# Designing a nanobody against a SnoaL-like protein

The target is a bacterial SnoaL-like domain-containing protein.

Target sequence: MTPFDDPQAELAWMFLQSLCEGGDLDEGFALLSNDFTYWSIVTRTELDKKTFRRAVERRKQVFEVNIELIRCVNEGETVVVEGHCDGVSADRTRYDSPFVCIFETRDGMIISLREYSDTQSLAEVYPVACATPGRC

Starting nanobody, numbered sequentially along the chain: QVQLVESGGGLVQAGGSLRLSCTASGRISAILLYAWFRQAPGKEREFLATVFVSSDRKYYMDSVKGRFTISRDKGKNTVYLQMDSLKPEDTAVYYCTAIISSDDYEYYWGQGTQVTVSS

This is the structural model for those sequences.
Amino acid sequence: MTPFDDPQAELAWMFLQSLCEGGDLDEGFALLSNDFTYWSIVTRTELDKKTFRRAVERRKQVFEVNIELIRCVNEGETVVVEGHCDGVSADRTRYDSPFVCIFETRDGMIISLREYSDTQSLAEVYPVACATPGRC
Amino acid sequence: QVQLVESGGGLVQAGGSLRLSCTASGRISAILLYAWFRQAPGKEREFLATVFVSSDRKYYMDSVKGRFTISRDKGKNTVYLQMDSLKPEDTAVYYCTAIISSDDYEYYWGQGTQVTVSS
């Protein structure tokens, strides 16, 4: 099954691609509800939509990423996306991480995202993302 | 602020076609996407389709994919929903919506237009 055969999976994948190199961040964030929340295993903190947008913008200033789909599974309005993320920082350090994203959707919009990825690989490329007080 | 006005609703027999139009006014340069929703009596509203203004990418729910087509007249601030192969279960009030560029990304809604499909 591909994201294009399942509308919730398609929605989730479209959003993830909007965060990547060449993606349109305004179009991506239009897919998120106003009460959207983001959680990541990296920081173990929950962000609102505005704070999450700023975090993505800061990451894009440091390095860009591309993603490849491994598989997508959904049940009702819950979508699980397994993928692989690649990027290279300005100093040519390579980021290479599998990830799992769990989305909740409602009415054609994404209401939450929980992201699981390799915290150690990210810290090697983007130490600032792991420098949050009390977090990685 | 954006105002949206739908038109083109009406009565049609099953298997028939209708084309809905939605004209936007106000801060139309700030619109990121248009979408269509519908709501049948006693049911929750249902998202149907979206078109992104900048990229012209389109996205459809399974219930309408292959039967409905969303499109825009880029010069006229008008969005359309072409509805083919209509079924009685498509009977609903259809709403045009838009999201503008802002911190909260809220939908702006039209007044709705009734579509009734008889068997």

Every structure and every shift in binding described here comes from computation, and none has been checked by experiment.

## CDR3 and the target's helices

The first mutant carries Ser101→Leu, and its predicted effect on binding is positive. Ser101, in the binder's CDR3, has no lasting contact with the target, while leucine reaches just far enough to brush the target's Asp26 and Arg53. Elsewhere, binder Phe37 meets target Asp107, and binder Tyr59 trades its hold on target Pro7 for contact with Leu31 and a hydrogen bond to the Gly108 backbone. The gain may owe as much to this resettling as to the leucine itself. This mutant becomes the baseline, the design to beat.

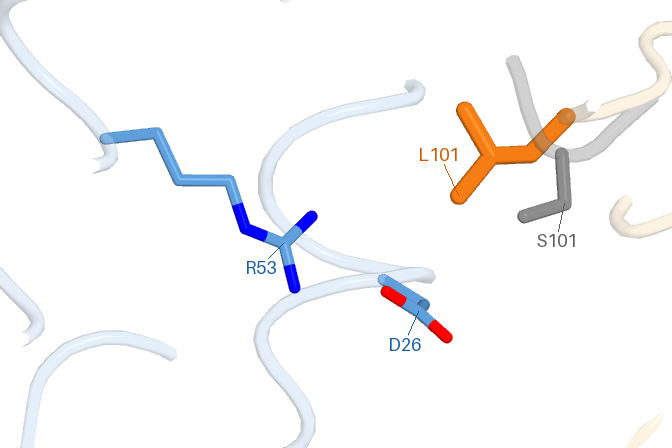
Ser101→Leu beside target Asp26 and Arg53, with the old side chain in gray, the new one in orange and target residues in blue. In every panel, a dashed line is a polar contact in that particular model; only those that persist from model to model count as bonds in the text.

The Ile99→Gly mutant's affinity is estimated to be far lower than the baseline's. Ile99 rests against Met109 on a target strand, and with glycine there the binder cannot be placed reliably. Losing the side chain probably removes a hydrophobic support and loosens CDR3.

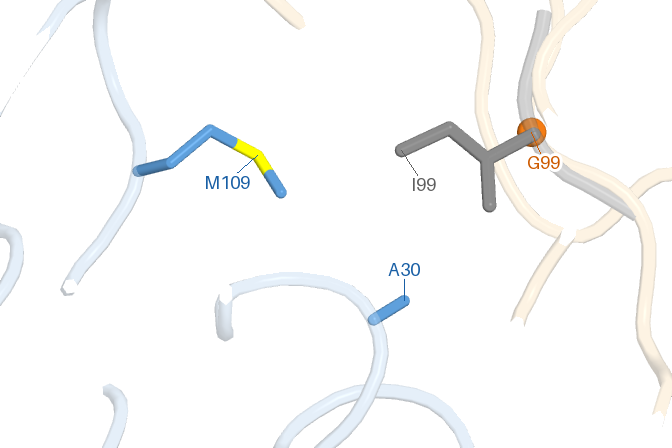
Ile99→Gly with target Ala30 and Met109.

With Tyr105→Arg, the binder is a weaker predicted hit. Tyr105 lies against the target's Phe29, Ala30 and Lys49 and hydrogen-bonds to Arg53 and the Asp26 backbone. Arginine keeps Ala30 and reaches Met109, but gives up those hydrogen bonds and brings a positive charge close to Lys49. This site seems better suited to a neutral ring with a polar tip.

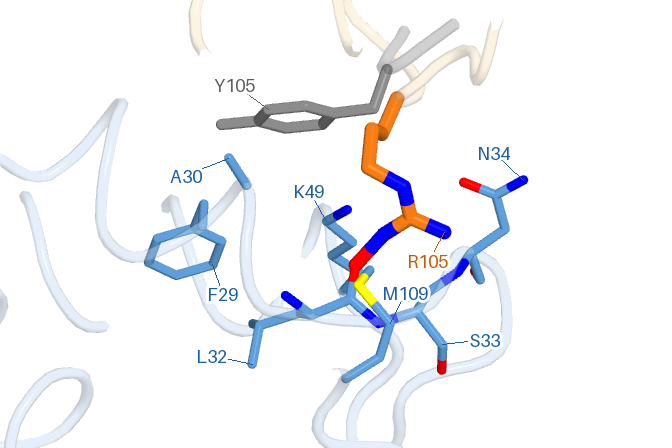
Tyr105→Arg with target Phe29, Ala30, Asn34, Lys49 and Met109.

## Around the target's Leu31 and Lys50

The computed effect of Tyr59→Arg/Asp103→Leu is strongly negative. Tyr59, in CDR2, covers the target's Leu11, Met14 and Leu31, while Asp103, in CDR3, only grazes target Lys50. The mutant yields no trustworthy binding arrangement. Putting a charge on that greasy patch is the likelier problem, though the two swaps cannot be separated.

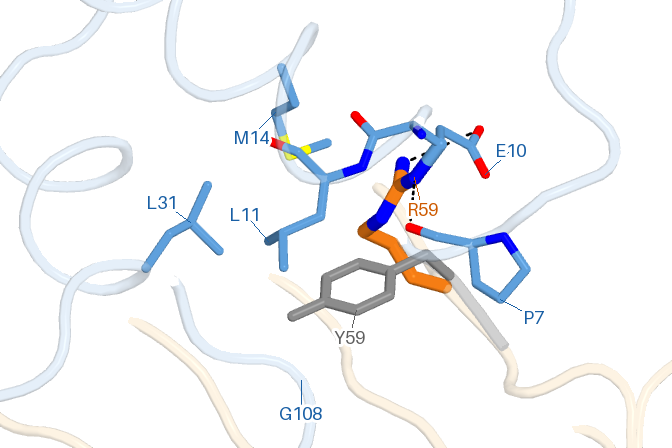
Tyr59→Arg with target Leu11, Met14, Leu31 and Gly108.

The Leu32→Ile mutant is estimated to bind more tightly than the baseline. In CDR1, Leu32 touches Asp26 and Ala30 on a target helix. Isoleucine keeps both and adds Glu27. The two side chains are the same size, so branching closer to the backbone probably just fits the helix better. Ile32 is carried forward.

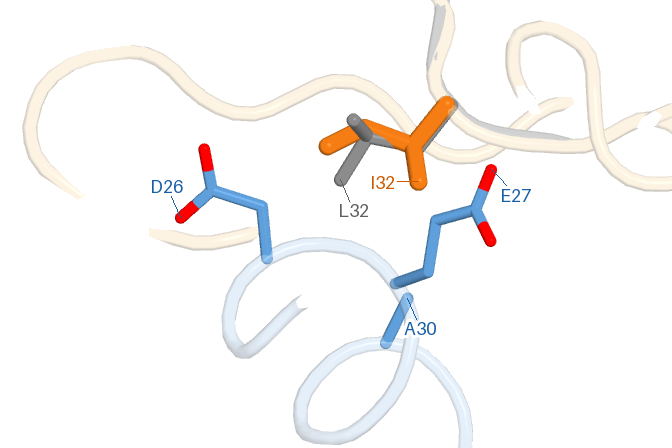
Leu32→Ile against target Asp26, Glu27 and Ala30.

Ser102→Leu/Asp104→Glu gives a stronger predicted hit. Neither serine nor leucine at binder position 102 holds a steady contact, and Glu104 forms the same salt bridge to target Lys50 that aspartate does. Glutamate's extra length might make the bridge more comfortable, but the contacts do not explain the gain. Both swaps join the baseline.

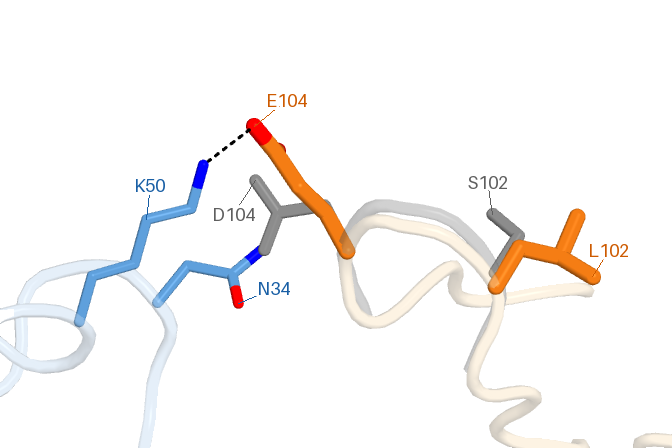
Ser102→Leu/Asp104→Glu with target Asn34 and Lys50.

The predicted effect of Phe52→Tyr/Tyr59→Ile is sharply negative. At position 52 in CDR2, tyrosine keeps phenylalanine's contacts with target Glu27 and Leu31 and also touches Met14. Ile59 still meets the target's Leu11 and Met14, but loses Leu31 and the hydrogen bond to Gly108. The visible losses are at 59, although the new hydroxyl at 52 could also carry a cost.

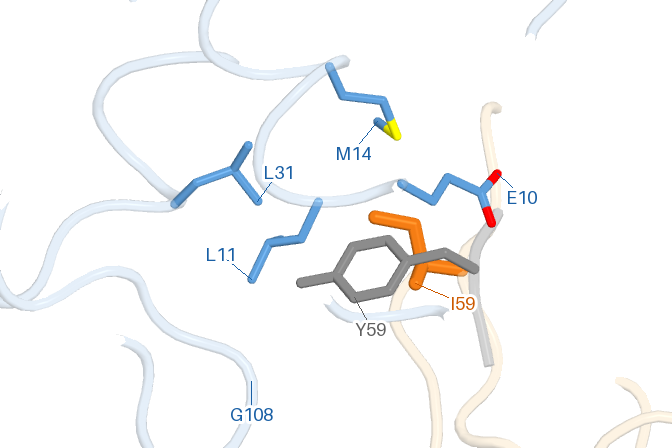
Tyr59→Ile with target Leu11, Met14, Leu31 and Gly108.

## CDR1, CDR2 and the target's acidic residues

The Ile32→Lys mutant's estimated affinity is close to the baseline's. Lysine forms a salt bridge with target Asp26 but lets go of Glu27 and Ala30, while binder Ser54 picks up contact with Glu27. The charge pairing appears to make up for the lost fit and no more, so Ile32 stays.

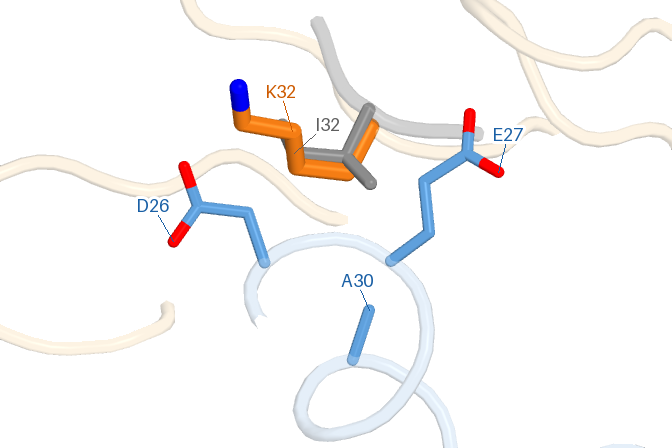
Ile32→Lys beside target Asp26, Glu27 and Ala30.

Tyr59→Leu/Leu101→Tyr makes a weaker predicted hit. Leu59 sits against the target's Pro7, Glu10 and Leu11, giving up Met14, Leu31 and the Gly108 hydrogen bond. Tyr101 keeps leucine's contact with target Asp26 and adds Arg53. Either swap could be responsible, but the pattern suggests that an aliphatic side chain at 59 lacks tyrosine's breadth and reach.

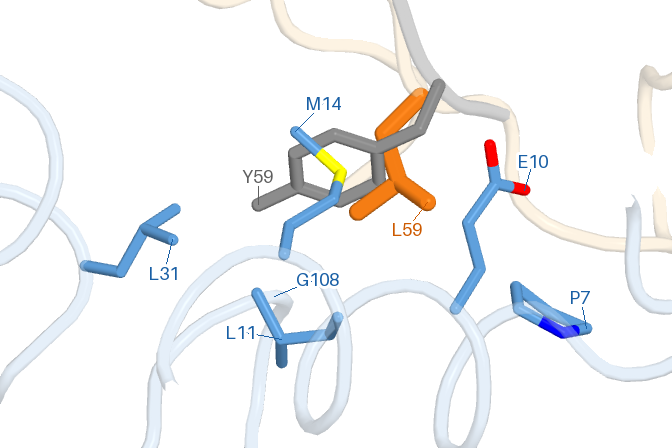
Tyr59→Leu with target Pro7, Glu10, Leu11, Met14, Leu31 and Gly108.

The modelled effect of Ser54→Asp is neutral. Ser54, in CDR2, makes a backbone hydrogen bond with target Glu27. Aspartate loses it and sits near the like charges of target Asp24 and Glu27, while binder Tyr59 shifts from Leu31 and Gly108 toward Pro7 and Glu10. Repulsion might be expected to hurt, and the contacts leave it unclear why it does not. The baseline is unchanged.

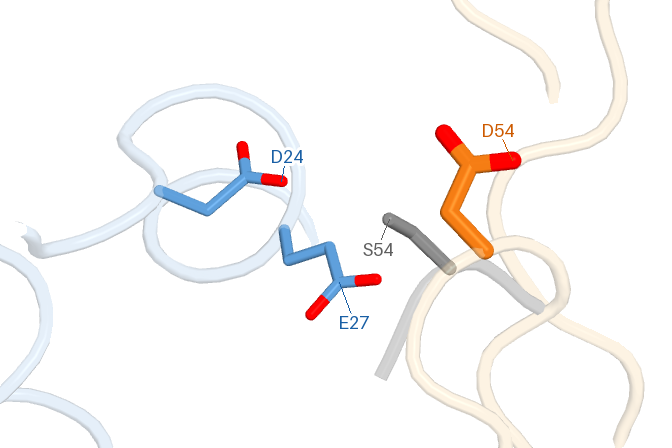
Ser54→Asp near target Asp24 and Glu27.

The Ser54→Lys/Tyr107→Glu mutant's affinity is estimated to be higher than the baseline's. Lys54 replaces the backbone hydrogen bond to target Glu27 with a salt bridge to Asp24. In CDR3, Tyr107 touches target Met109 and hydrogen-bonds to Asn34, whereas Glu107 has no persistent partner. The new bridge is an appealing explanation, but neither swap is tested alone, and aspartate's neutral result at 54 argues against charge being the whole story. Both are kept.

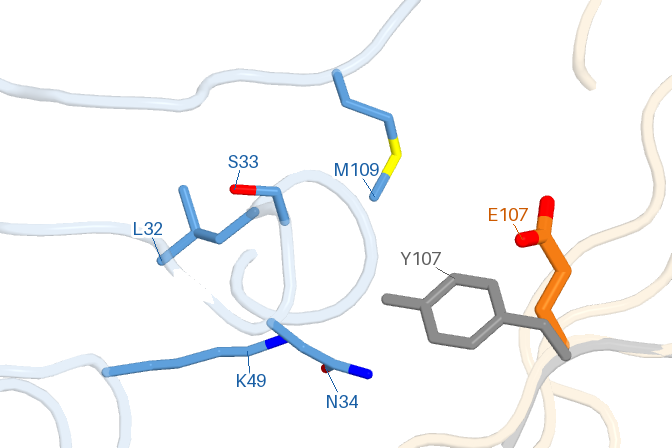
Tyr107→Glu with target Asn34, Lys49 and Met109.

With Arg57→Tyr, the binder is predicted to be a comparable hit. Both side chains lean on target Met14 from CDR2, and tyrosine adds a hydrogen bond to Glu10. That bond may gain little because it has to compete with water. The baseline keeps Arg57.

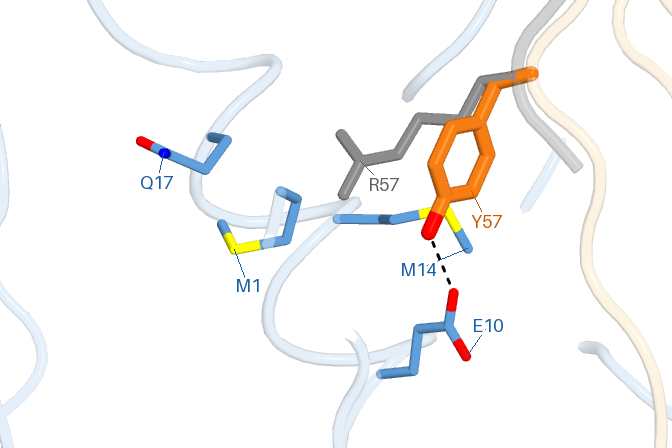
Arg57→Tyr with target Glu10 and Met14.

## Across the CDR loops, from Lys49 to Glu10

The computed effect of Arg57→Tyr/Tyr105→Asp is strongly negative. Tyr57 makes the same contacts as when it is neutral on its own, which points to position 105. Asp105 forms a salt bridge with target Lys49 and meets Asn34, but abandons Phe29, Ala30 and the hydrogen bonds to Asp26 and Arg53. Binder Glu104 also loses its bridge to Lys50. Even a complementary charge seems a poor trade for the tyrosine ring.

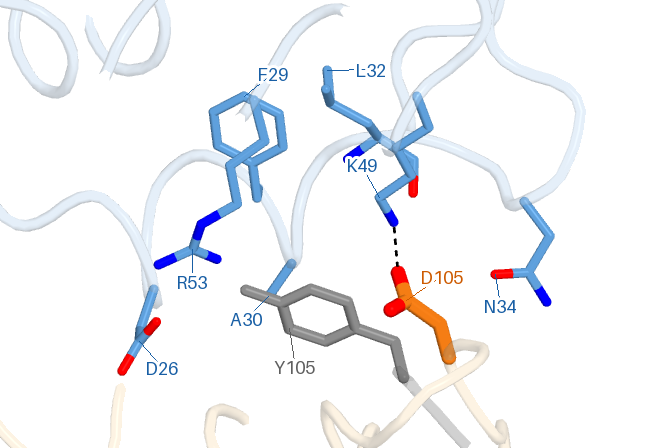
Tyr105→Asp with target Asp26, Phe29, Ala30, Asn34, Lys49 and Arg53.

The Ile32→His/Lys54→Gln mutant is estimated to bind far more weakly than the baseline. His32 touches only target Asp26, losing Glu27 and Ala30 without the salt bridge that lysine offers there. Gln54 touches target Glu27 and makes a backbone hydrogen bond with it, but drops the bridge to Asp24. Both swaps plausibly loosen the grip on this acidic stretch, in unknown shares.

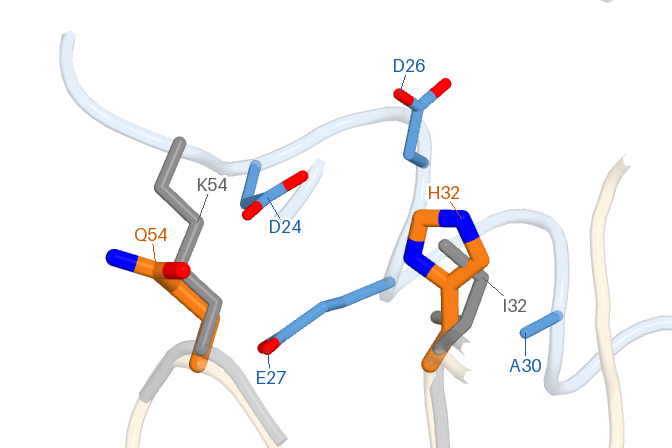
Ile32→His/Lys54→Gln with target Asp24, Asp26, Glu27 and Ala30.

Ile99→Phe gives a much weaker predicted hit. Phenylalanine still touches target Met109, but binder Tyr59 slips off target Leu31. The contacts only partly explain so large a drop, and the ring may be too bulky for the space. Together with the glycine result, this suggests a narrow size preference at 99.

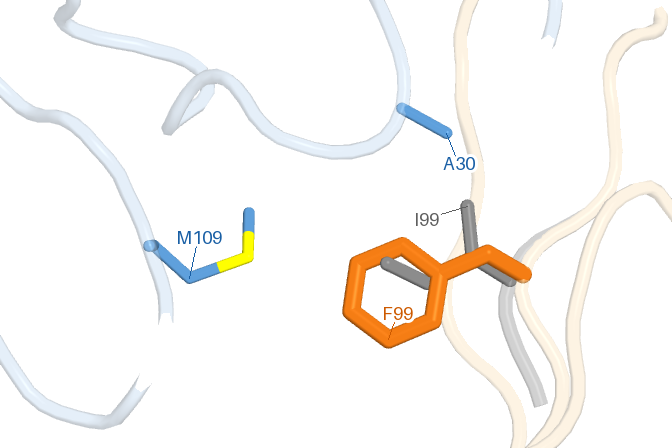
Ile99→Phe with target Ala30 and Met109.

The predicted effect of Lys58→Arg is neutral. Both side chains carry a positive charge and only skim target Glu10 from CDR2. Binder Phe52 loses contact with target Met14, and Tyr59 with Leu31, at no clear cost. Position 58 appears peripheral, and lysine stays.

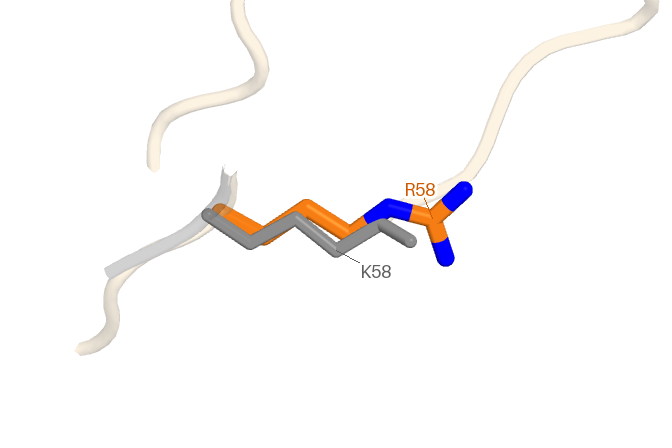
Lys58→Arg, with no target residue near enough to be drawn.

## The whole interface

The best design is the baseline reached with Ser54→Lys/Tyr107→Glu, which also carries Leu32→Ile, Ser101→Leu, Ser102→Leu and Asp104→Glu. It is predicted to bind far better than the starting nanobody, and its interface is modelled with confidence.

Final sequence: QVQLVESGGGLVQAGGSLRLSCTASGRISAIILYAWFRQAPGKEREFLATVFVKSDRKYYMDSVKGRFTISRDKGKNTVYLQMDSLKPEDTAVYYCTAIILLDEYEEYWGQGTQVTVSS

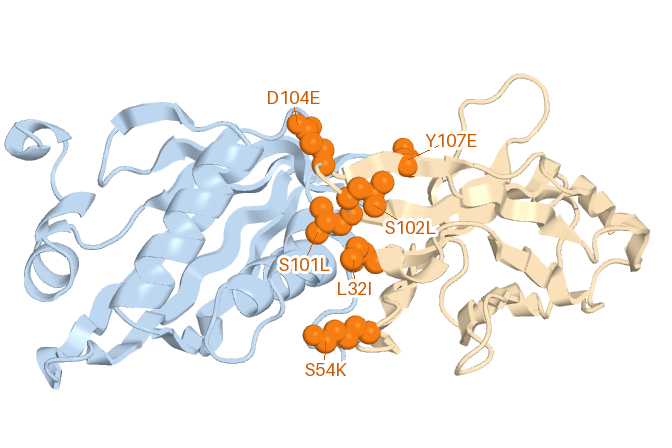
The final complex, with the target in pale blue, the binder in pale orange and the side chains that differ from the start as orange spheres.

The predictions favor a binder anchored by Tyr59, Ile99 and Tyr105. Tyr105 lays its ring against the target's Phe29, Ala30 and Lys49 and hydrogen-bonds to Asp26 and Arg53. Ile99 supplies a medium-sized hydrophobic side chain at target Met109. Tyr59 spans the target's Leu11, Met14 and Leu31 and reaches the Gly108 backbone. Every mutant that replaces it fares worse, although each also carries a second swap.

Around these anchors, the models prefer isoleucine to leucine at binder position 32, against the target's Asp26–Ala30 stretch, with lysine about as good. Leucine beats serine at 101. The favored design also keeps Phe52 over target Leu31 and pairs charges at the edges, Lys54 with target Asp24 and Glu104 with target Lys50, though neither bridge's contribution is isolated. Positions 57 and 58 tolerate the swaps tried.

The changes to avoid, by these predictions, are a charge of either sign at 105, glycine or a bulky ring at 99 and, more tentatively, any departure from tyrosine at 59 or the pairing of His32 with Gln54. On this target, a new salt bridge or hydrogen bond does not reliably improve predicted binding, especially when it costs a well-fitted nonpolar contact.